Biochemist: A lone phenylalanine sits on a helix of our target, a gammaproteobacterial aconitate hydratase 2, in a site that mixes nonpolar and charged side chains. The binder is an antibody Fv.

The target sequence, possibly just one domain, is: MLADYKQHSAERAEKGIPPKPLTAEQVAQLVKLLQSAVPEEGDLLLQLLTHHVPSGVDDAAKIKAEFLDHIAQQKADSPLITREEAVRLLGTMQGDITYSH

The starting design is: VH: EVQLQESGPSLVKPSQTLSLTCSVTGDSLRFNKWSWIRKFPGNKLEYMGYIDFLGDTKYHPSLKSRISITRDTSKNQYYLQLNSVTTEDTATYYCARNGRGYWGQGTSVTVSS VL: DIVLTQSPATLSVTPGDSVSLSCRASQSISYYLHWYQQKSHESPRLLIKYASTLLSGIPSRFSGSGSGTDFTLSINSVETEDFGMYFCQQLYSFPYTFGGGTKLEIK

The two are predicted to dock like this:
């Protein structure tokens, strides 16, 4: 996932255009990497999750929001994302996620 | 609340296959590693392996030839199959989810003739 | 496989004592270590994740420290409910091995 994305990003940078937003499949793989016990390239993973996922009702955005919501509710963990950071990131998605207890 | 519950036989004969089910309630099989762990007599714990939310598995090298972990997302269950058991496989078997200490109650399995 | 050696095997104390339990790894595992408590007839309970992060709902008398190869679980002023088994687990490299455990028992 990361090697292919880096190549994609480099090819688009040569043309002066940004990389494409992550697809839902790519976000699912990103979540798997974020849940590795010893994640490699953690800064890149966080950058992708934070800034390269489509906004709104896209399936990719839904996977991101569900993952962050699971971390906020302590139903999932990542060594790179605290509960507090998950709540903050959900807030930047313009309140797409409702916490319920 | 996320809850995990093991079920299966408590007695298995040597050379048979041990089959256990973990039923998960309170959430779906998402975003995590869903594990099998066993505790031998004498309080020794062994991490047997996992299946993740994408269906990918990883197995302890000493078990790799005889272990299988599978899932049925429609039933919200995942499974342990351990082939060719011996008395050394007598243990309490737990299903567990990574990260939060969500463990089932455990099921005691004795391998005996 | 990464071997975790816990010491002592048994620790006998009186309620109110403060104690430290050791977990030593056969190679560096950075901060990728969890601490569990298991009481008789119960499932293990996660106390500390990533060497030092206390889980929500765990009493503040528990704390974890260390990195690399040497890790410590500390209990400040042991209470009667704290007696049981304690074990560490490394998450640095699969298989995610456990230590042999320390039994905390009443003196």
């Amino acid at each position: 996932m990361l090697a292919d994305y880096k190549q994609h990003s480099a090819e688009r940078a040569e043309k002066g255009i940004p990389p494409k937003p992550l697809t839902a499949e790519q976000v699912a793989q990103l979540v798997k990497l974020l849940q590795s016990a010893v994640p490699e390239e953690g800064d890149l993973l966080l950058q992708l999750l934070t800034h390269h996922v489509p906004s709104g009702v896209d399936d990719a955005a839904k996977i991101k929001a569900e993952f962050l919501d699971h971390i906020a509710q302590q139903k999932a963990d990542s060594p790179l994302i605290t509960r507090e950071e998950a709540v903050r990131l959900l807030g930047t998605m313009q309140g797409d996620i409702t916490y319920s207890h | 609340e996320v809850q995990l519950q093991e079920s299966g036989p408590s007695l298995v004969k040597p050379s048979q296959t041990l089959s256990l089910t973990c039923s998960v309630t309170g959430d779906s099989l998402r975003f995590n590693k869903w594990s099998w762990i066993r505790k031998f007599p004498g309080n020794k714990l062994e991490y047997m392996g996992y299946i993740d939310f994408l269906g990918d598995t990883k197995y302890h090298p000493s078990l790799k030839s005889r272990i299988s972990i599978t899932r049925d997302t429609s039933k919200n269950q995942y499974y342990l199959q351990l082939n060719s058991v011996t008395t050394e496989d007598t243990a309490t078997y737990y299903c567990a989810r990574n990260g939060r200490g969500y463990w089932g109650q455990g099921t005691s399995v004795t391998v005996s003739s | 496989d990464i071997v975790l050696t816990q010491s002592p095997a048994t620790l006998s104390v009186t309620p109110g004592d403060s104690v430290s339990l050791s977990c030593r790894a056969s190679q560096s595992i950075s901060y990728y270590l969890h601490w569990y408590q298991q009481k008789s007839h119960e499932s293990p309970r996660l106390l500390i994740k990533y060497a030092s992060t206390l889980l929500s709902g765990i009493p503040s008398r528990f704390s974890g420290s260390g990195s690399g190869t040497d890790f410590t679980l500390s209990i400040n002023s042991v209470e009667t409910e704290d007696f049981g088994m304690y074990f560490c687990q490394q998450l640095y490299s699969f298989p995610y091995t456990f230590g042999g455990g320390t039994k905390l028992e009443i003196k």

Structural biologist: Every structure and effect on binding here is computed rather than measured. Binder residues carry HC or LC for heavy or light chain, unlabelled residues are the target's, and numbering is sequential along each chain. The parent is the best design so far.

Biochemist: How does HC R100T/LC Y50R stack up against the starting design?

Structural biologist: Far behind it, by prediction. HC R100 lies against Q74, and LC Y50 against P79. The variant cannot be placed reliably, so its contacts are unknown. Losing the ring against proline may hurt, but either substitution could be responsible.

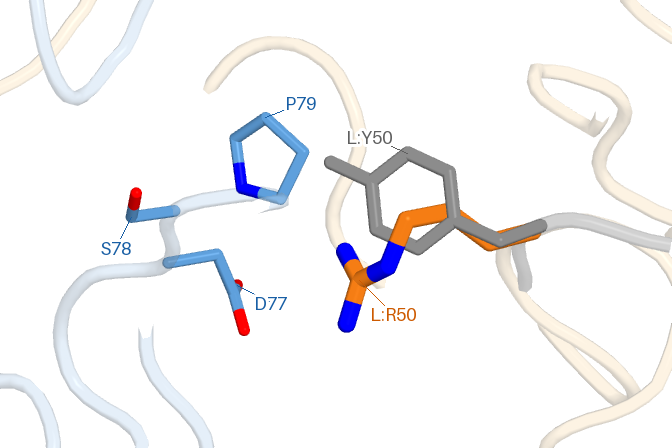
LC Y50R laid onto the parent's pose near D77, S78 and P79, with the old side chain gray, the new orange and target residues blue. Dashes in these pictures mark polar contacts in a single prediction; the description keeps to bonds found in a majority of the models.

Biochemist: If we swap in HC F31Y/F53Y, does the binder hold on any differently?

Structural biologist: Yes, it is predicted to lose hold badly. HC F31 nestles among V31, I63, E66, H70 and that lone phenylalanine, F67, while HC F53 meets V31 and K32. No dependable arrangement emerges with the tyrosines. Burying a hydroxyl may be costly at either position.

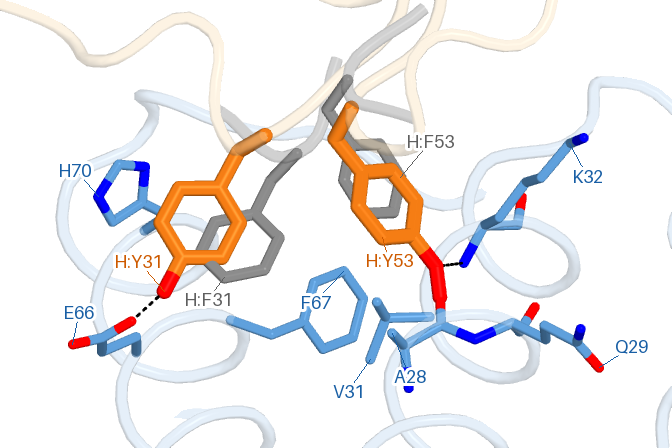
HC F31Y/F53Y near V31, K32, F67 and H70.

Biochemist: Give me a call on HC K33I/HC R100M/LC Y31N: keep, cut, or indifferent?

Structural biologist: Cut; predicted binding worsens sharply. HC K33 only grazes Q35, S36 and A37, HC R100 meets Q74, and LC Y31 has no lasting partner. The variant's placement is uncertain, and those modest contacts don't explain such a drop.

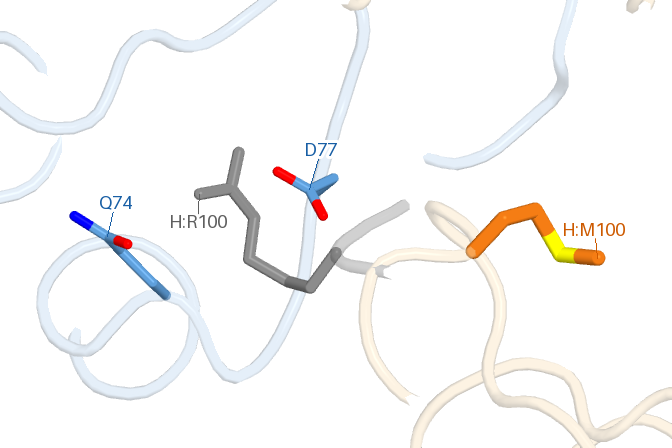
HC R100M laid onto the parent's pose near Q74 and D77.

Biochemist: Would it bind better or worse after HC D27G/F31G/R97W?

Structural biologist: Far worse, the prediction says, with no settled binding position. In the parent, HC D27 hydrogen-bonds to H70, HC R97 to the K75 backbone, and HC F31 covers the nonpolar patch. Removing both polar groups and the ring plausibly strips away too much, and glycines may loosen the loop.

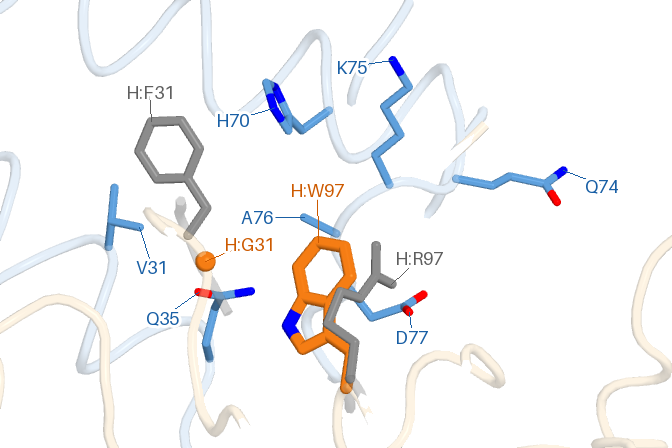
HC F31G/R97W laid onto the parent's pose near V31, H70 and K75.

Biochemist: Does HC W34L/LC L91T undermine what the parent does well?

Structural biologist: No, it builds on it, improving predicted binding, and becomes the parent. HC position 34 has no steady partner either way, and LC position 91 still just brushes A37 and V38. Elsewhere, HC D27 trades its H70 hydrogen bond for a K75 salt bridge, LC Y32 reaches P79, and HC N32 leaves A76. The benefit looks indirect.

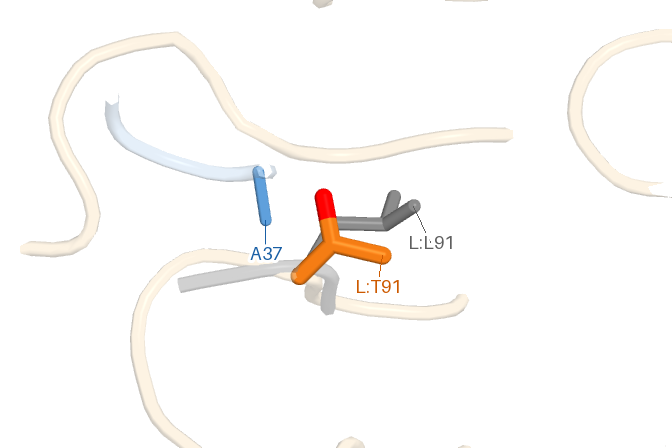
LC L91T near A37.

Biochemist: Is it a worse binder after HC F31M/LC Y96N?

Structural biologist: No, it is expected to bind about the same, so the parent stays. HC M31 loses V31 but keeps I63, E66, F67, H70 and its backbone hydrogen bond to Q35. Flexible, nonpolar methionine seems a reasonable stand-in. LC N96 lacks the tyrosine's contact with A37, which LC Y32 also loses, while HC N32 regains A76.

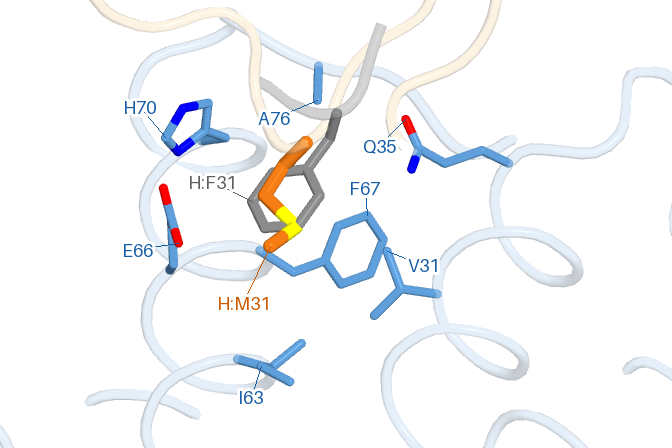
HC F31M near V31, I63, F67 and H70.

Biochemist: How does HC F31S/LC K49Y compare with the parent?

Structural biologist: Far behind in predicted binding, and with no trustworthy placement. Serine is too small to cover the patch around F67, and tyrosine cannot reproduce the salt bridge from LC K49 to D77. Either loss could matter.

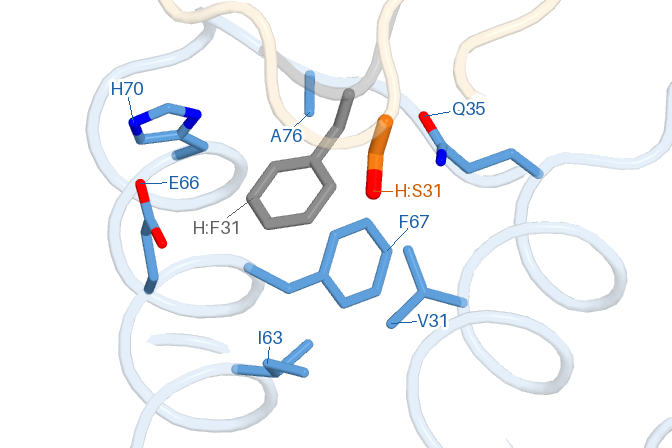
HC F31S laid onto the parent's pose near V31, I63 and F67.

Biochemist: Does HC K33N change its hold?

Structural biologist: Not really; modelled binding is level, and the parent stays. The lysine only skims Q35 and A37, and asparagine makes no lasting contact, so there seems little to lose.

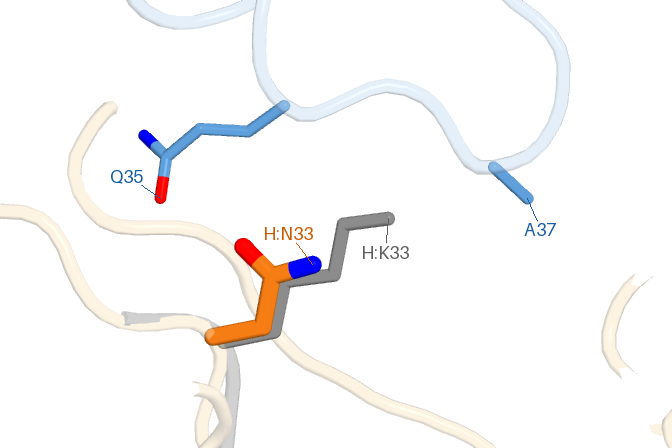
HC K33N near Q35 and A37.

Biochemist: Keep, cut, or indifferent on HC F31L/G99A?

Structural biologist: Cut; computed binding worsens. HC L31 keeps E66, F67 and the bond to Q35, but loses V31, I63 and H70. HC A99 presses against A76, where glycine merely grazed D77, and HC R97 loses its hydrogen bond to the K75 backbone. This pair alone can't separate thinner packing from a nudged loop.

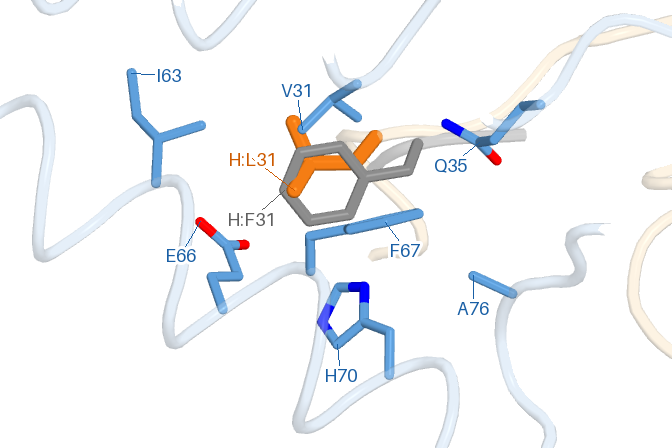
HC F31L near V31, E66, F67 and A76.

Biochemist: Better or worse after HC L29S?

Structural biologist: Better, as modelled, and it becomes the parent. Leucine has no steady contact, whereas serine hydrogen-bonds to H70 and fits against H70 and K75. A small hydroxyl side chain apparently suits this polar edge. HC L54 also picks up A28.

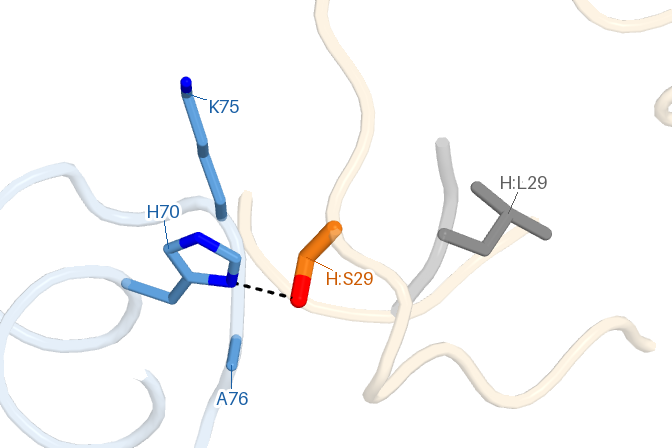
HC L29S near H70, K75 and A76, with the old binder laid onto the new pose.

Biochemist: Does LC Y31W undermine the parent?

Structural biologist: No, it keeps pace in the prediction, but isn't carried forward. Tyrosine hardly reaches P79, and the larger tryptophan finds no regular partner.

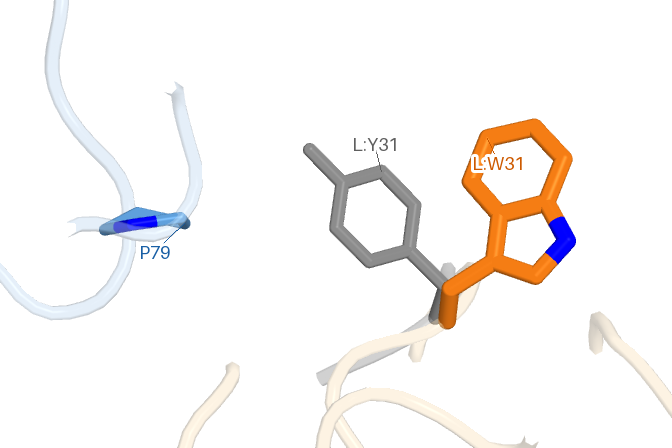
LC Y31W near P79.

Biochemist: Does HC N32S/LC S52T make it a worse binder?

Structural biologist: No, it is predicted to bind better, and both are carried forward. HC N32 has no steady contact in this parent, while serine hydrogen-bonds to the K75 backbone. LC position 52 engages nothing either way, and HC L54 loses A28. The new bond is a plausible cause, though neither substitution appears alone.

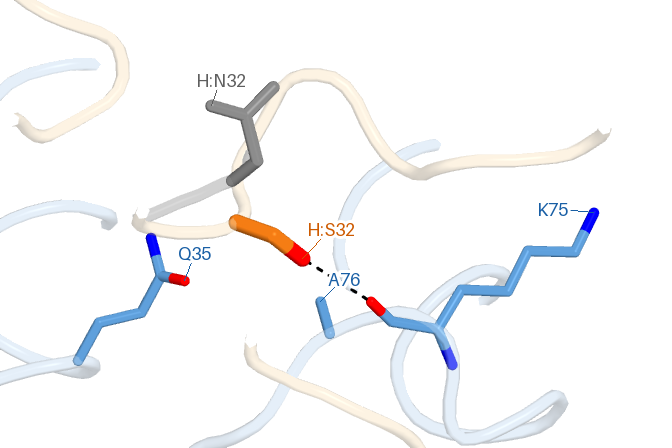
HC N32S near Q35, K75 and A76.

Biochemist: Where does HC R30N stand against the parent?

Structural biologist: Far behind it, by prediction. Arginine lies along E66 and forms a salt bridge; the shorter, neutral asparagine only brushes E66 and H70. HC S29 also loses its packing against H70 and K75, and HC S32 its bond to K75. That suggests the bridge steadies the whole loop.

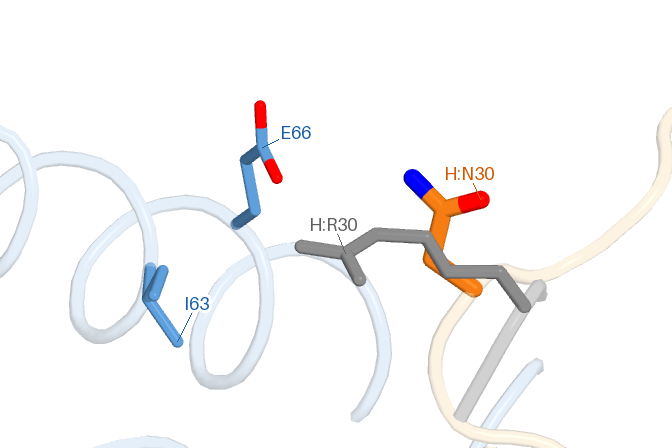
HC R30N near I63 and E66.

Biochemist: With HC S28F/K33P/R100L, does it hold on any differently?

Structural biologist: Yes, it is expected to hold better, and becomes the parent. HC R100's packing and backbone bond with Q74 give way to leucine lying along K75, A76 and D77, and LC S56 also releases Q74. HC P33 loses the lysine's hydrogen bond to the Q35 backbone, and HC position 28 remains without a partner. Meanwhile, HC S29 gains packing against A76, HC D52 against K32, and HC L54 against A28. Broader packing may outweigh the lost bonds, but no single substitution earns the credit.

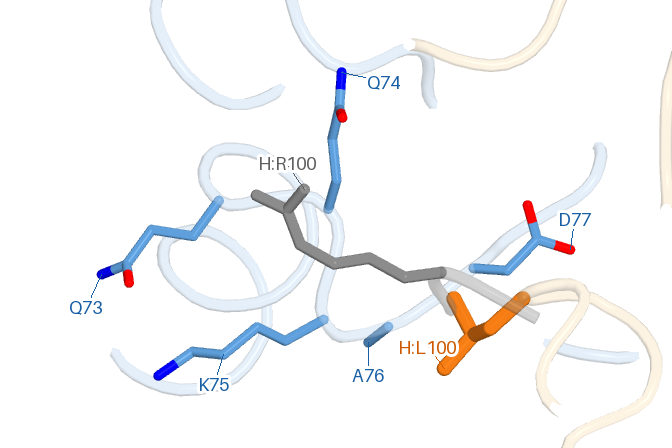
HC R100L near Q74, K75, A76 and D77.

Biochemist: Your call on HC F31N/LC Y50I?

Structural biologist: Cut; predicted binding falls steeply, leaving no reliable arrangement. Asparagine offers a polar amide to the nonpolar patch around F67. Isoleucine removes the ring and hydroxyl of LC Y50, which now lies along D77, S78 and P79 and hydrogen-bonds to D77. Both may contribute.

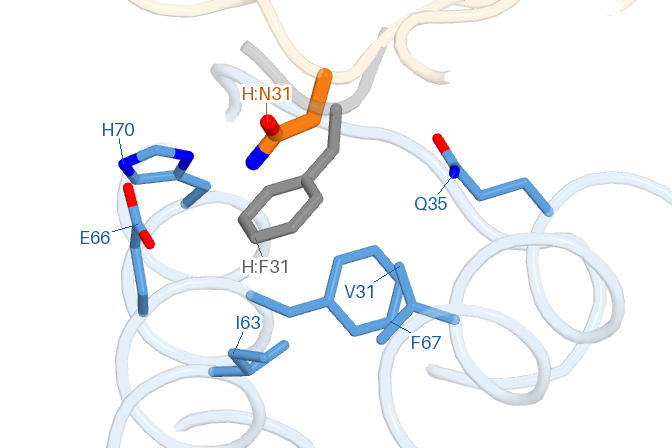
HC F31N laid onto the parent's pose near V31, I63 and F67.

Biochemist: Would LC Y50F/Y96G bind better or worse?

Structural biologist: Worse, by prediction. LC F50 keeps S78 and P79 but loses D77, hydrogen bond included. LC G96 gives up only a glancing touch on S36. The missing hydroxyl is a natural suspect, although glycine could also loosen its own loop.

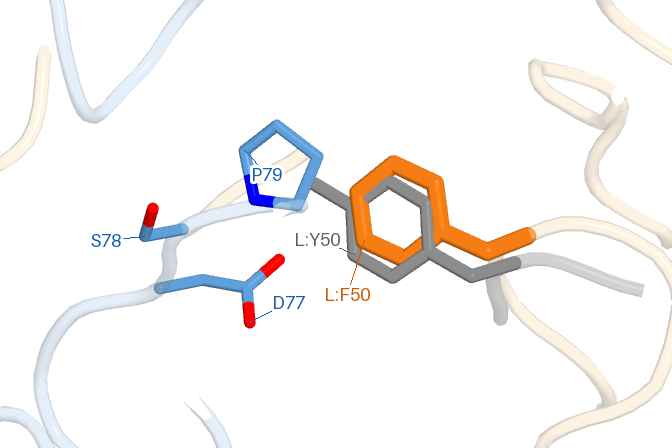
LC Y50F near D77, S78 and P79.

Biochemist: Does HC F31L alone undermine the parent?

Structural biologist: No, its computed binding keeps pace, and the parent stays. Leucine again retains Q35, E66 and F67 while losing V31, I63 and H70, and HC S29 leaves A76. This points toward HC G99A in the earlier pair's decline, though the parents differ.

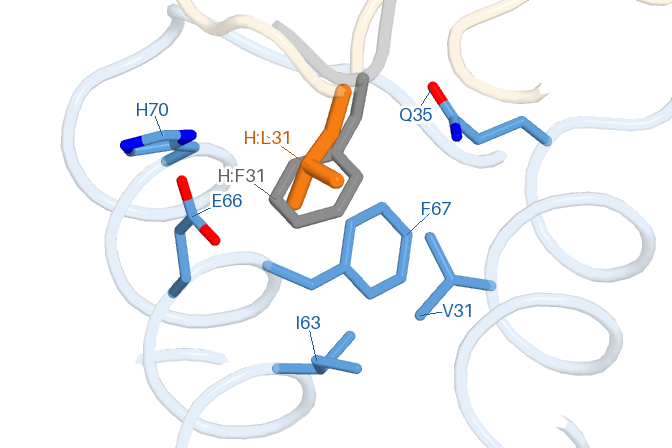
HC F31L near Q35, E66, F67 and H70.

Biochemist: Is it a worse binder after HC D27F/R30L?

Structural biologist: Yes, it is predicted to bind worse. HC F27 scarcely reaches K75, and HC L30 rests against H70 instead of E66. Both salt bridges disappear, along with the bond from HC S32 to K75. Nonpolar side chains seem poor replacements for these charge pairs.

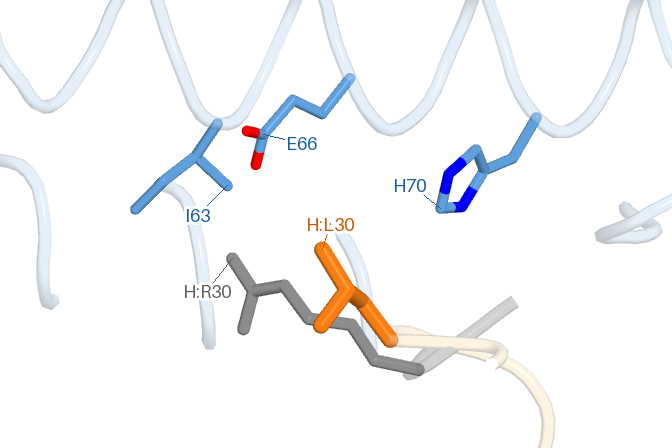
HC R30L near I63, E66 and H70.

Biochemist: Which design comes out best overall?

Structural biologist: The one carrying HC S28F/L29S/N32S/K33P/W34L/R100L and LC S52T/L91T. It is predicted to bind far better than the start, with a confidently modelled interface.

Its sequence is: VH: EVQLQESGPSLVKPSQTLSLTCSVTGDFSRFSPLSWIRKFPGNKLEYMGYIDFLGDTKYHPSLKSRISITRDTSKNQYYLQLNSVTTEDTATYYCARNGLGYWGQGTSVTVSS VL: DIVLTQSPATLSVTPGDSVSLSCRASQSISYYLHWYQQKSHESPRLLIKYATTLLSGIPSRFSGSGSGTDFTLSINSVETEDFGMYFCQQTYSFPYTFGGGTKLEIK

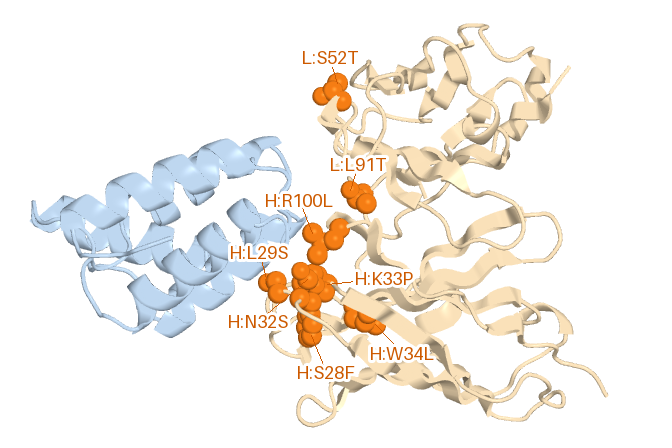
The whole final complex, target pale blue and binder pale orange, with side chains that differ from the start as orange spheres.

Biochemist: So what does this target want from a binder?

Structural biologist: The predictions favor a sizeable nonpolar side chain at HC position 31, against F67. Phenylalanine covers the most, but leucine keeps pace, as does methionine in a paired variant. Around it they favor complementary charges: most clearly HC R30 with E66, alongside HC D27 with K75, HC D52 and HC D56 with K32, and LC K49 with D77.

They also favor serine at HC position 29 beside H70 and, on evidence from combined substitutions, HC S32 and HC L100 along the K75 loop. HC F53 and HC L54 cover the helix around K32, while LC Y32, LC Y50 and LC Y92 cover the loops around V38 and P79.

They argue against losing the E66 salt bridge. Less certainly, since other substitutions come along, they argue against glycine or polar groups at HC position 31, tyrosine included, and against replacing LC Y50.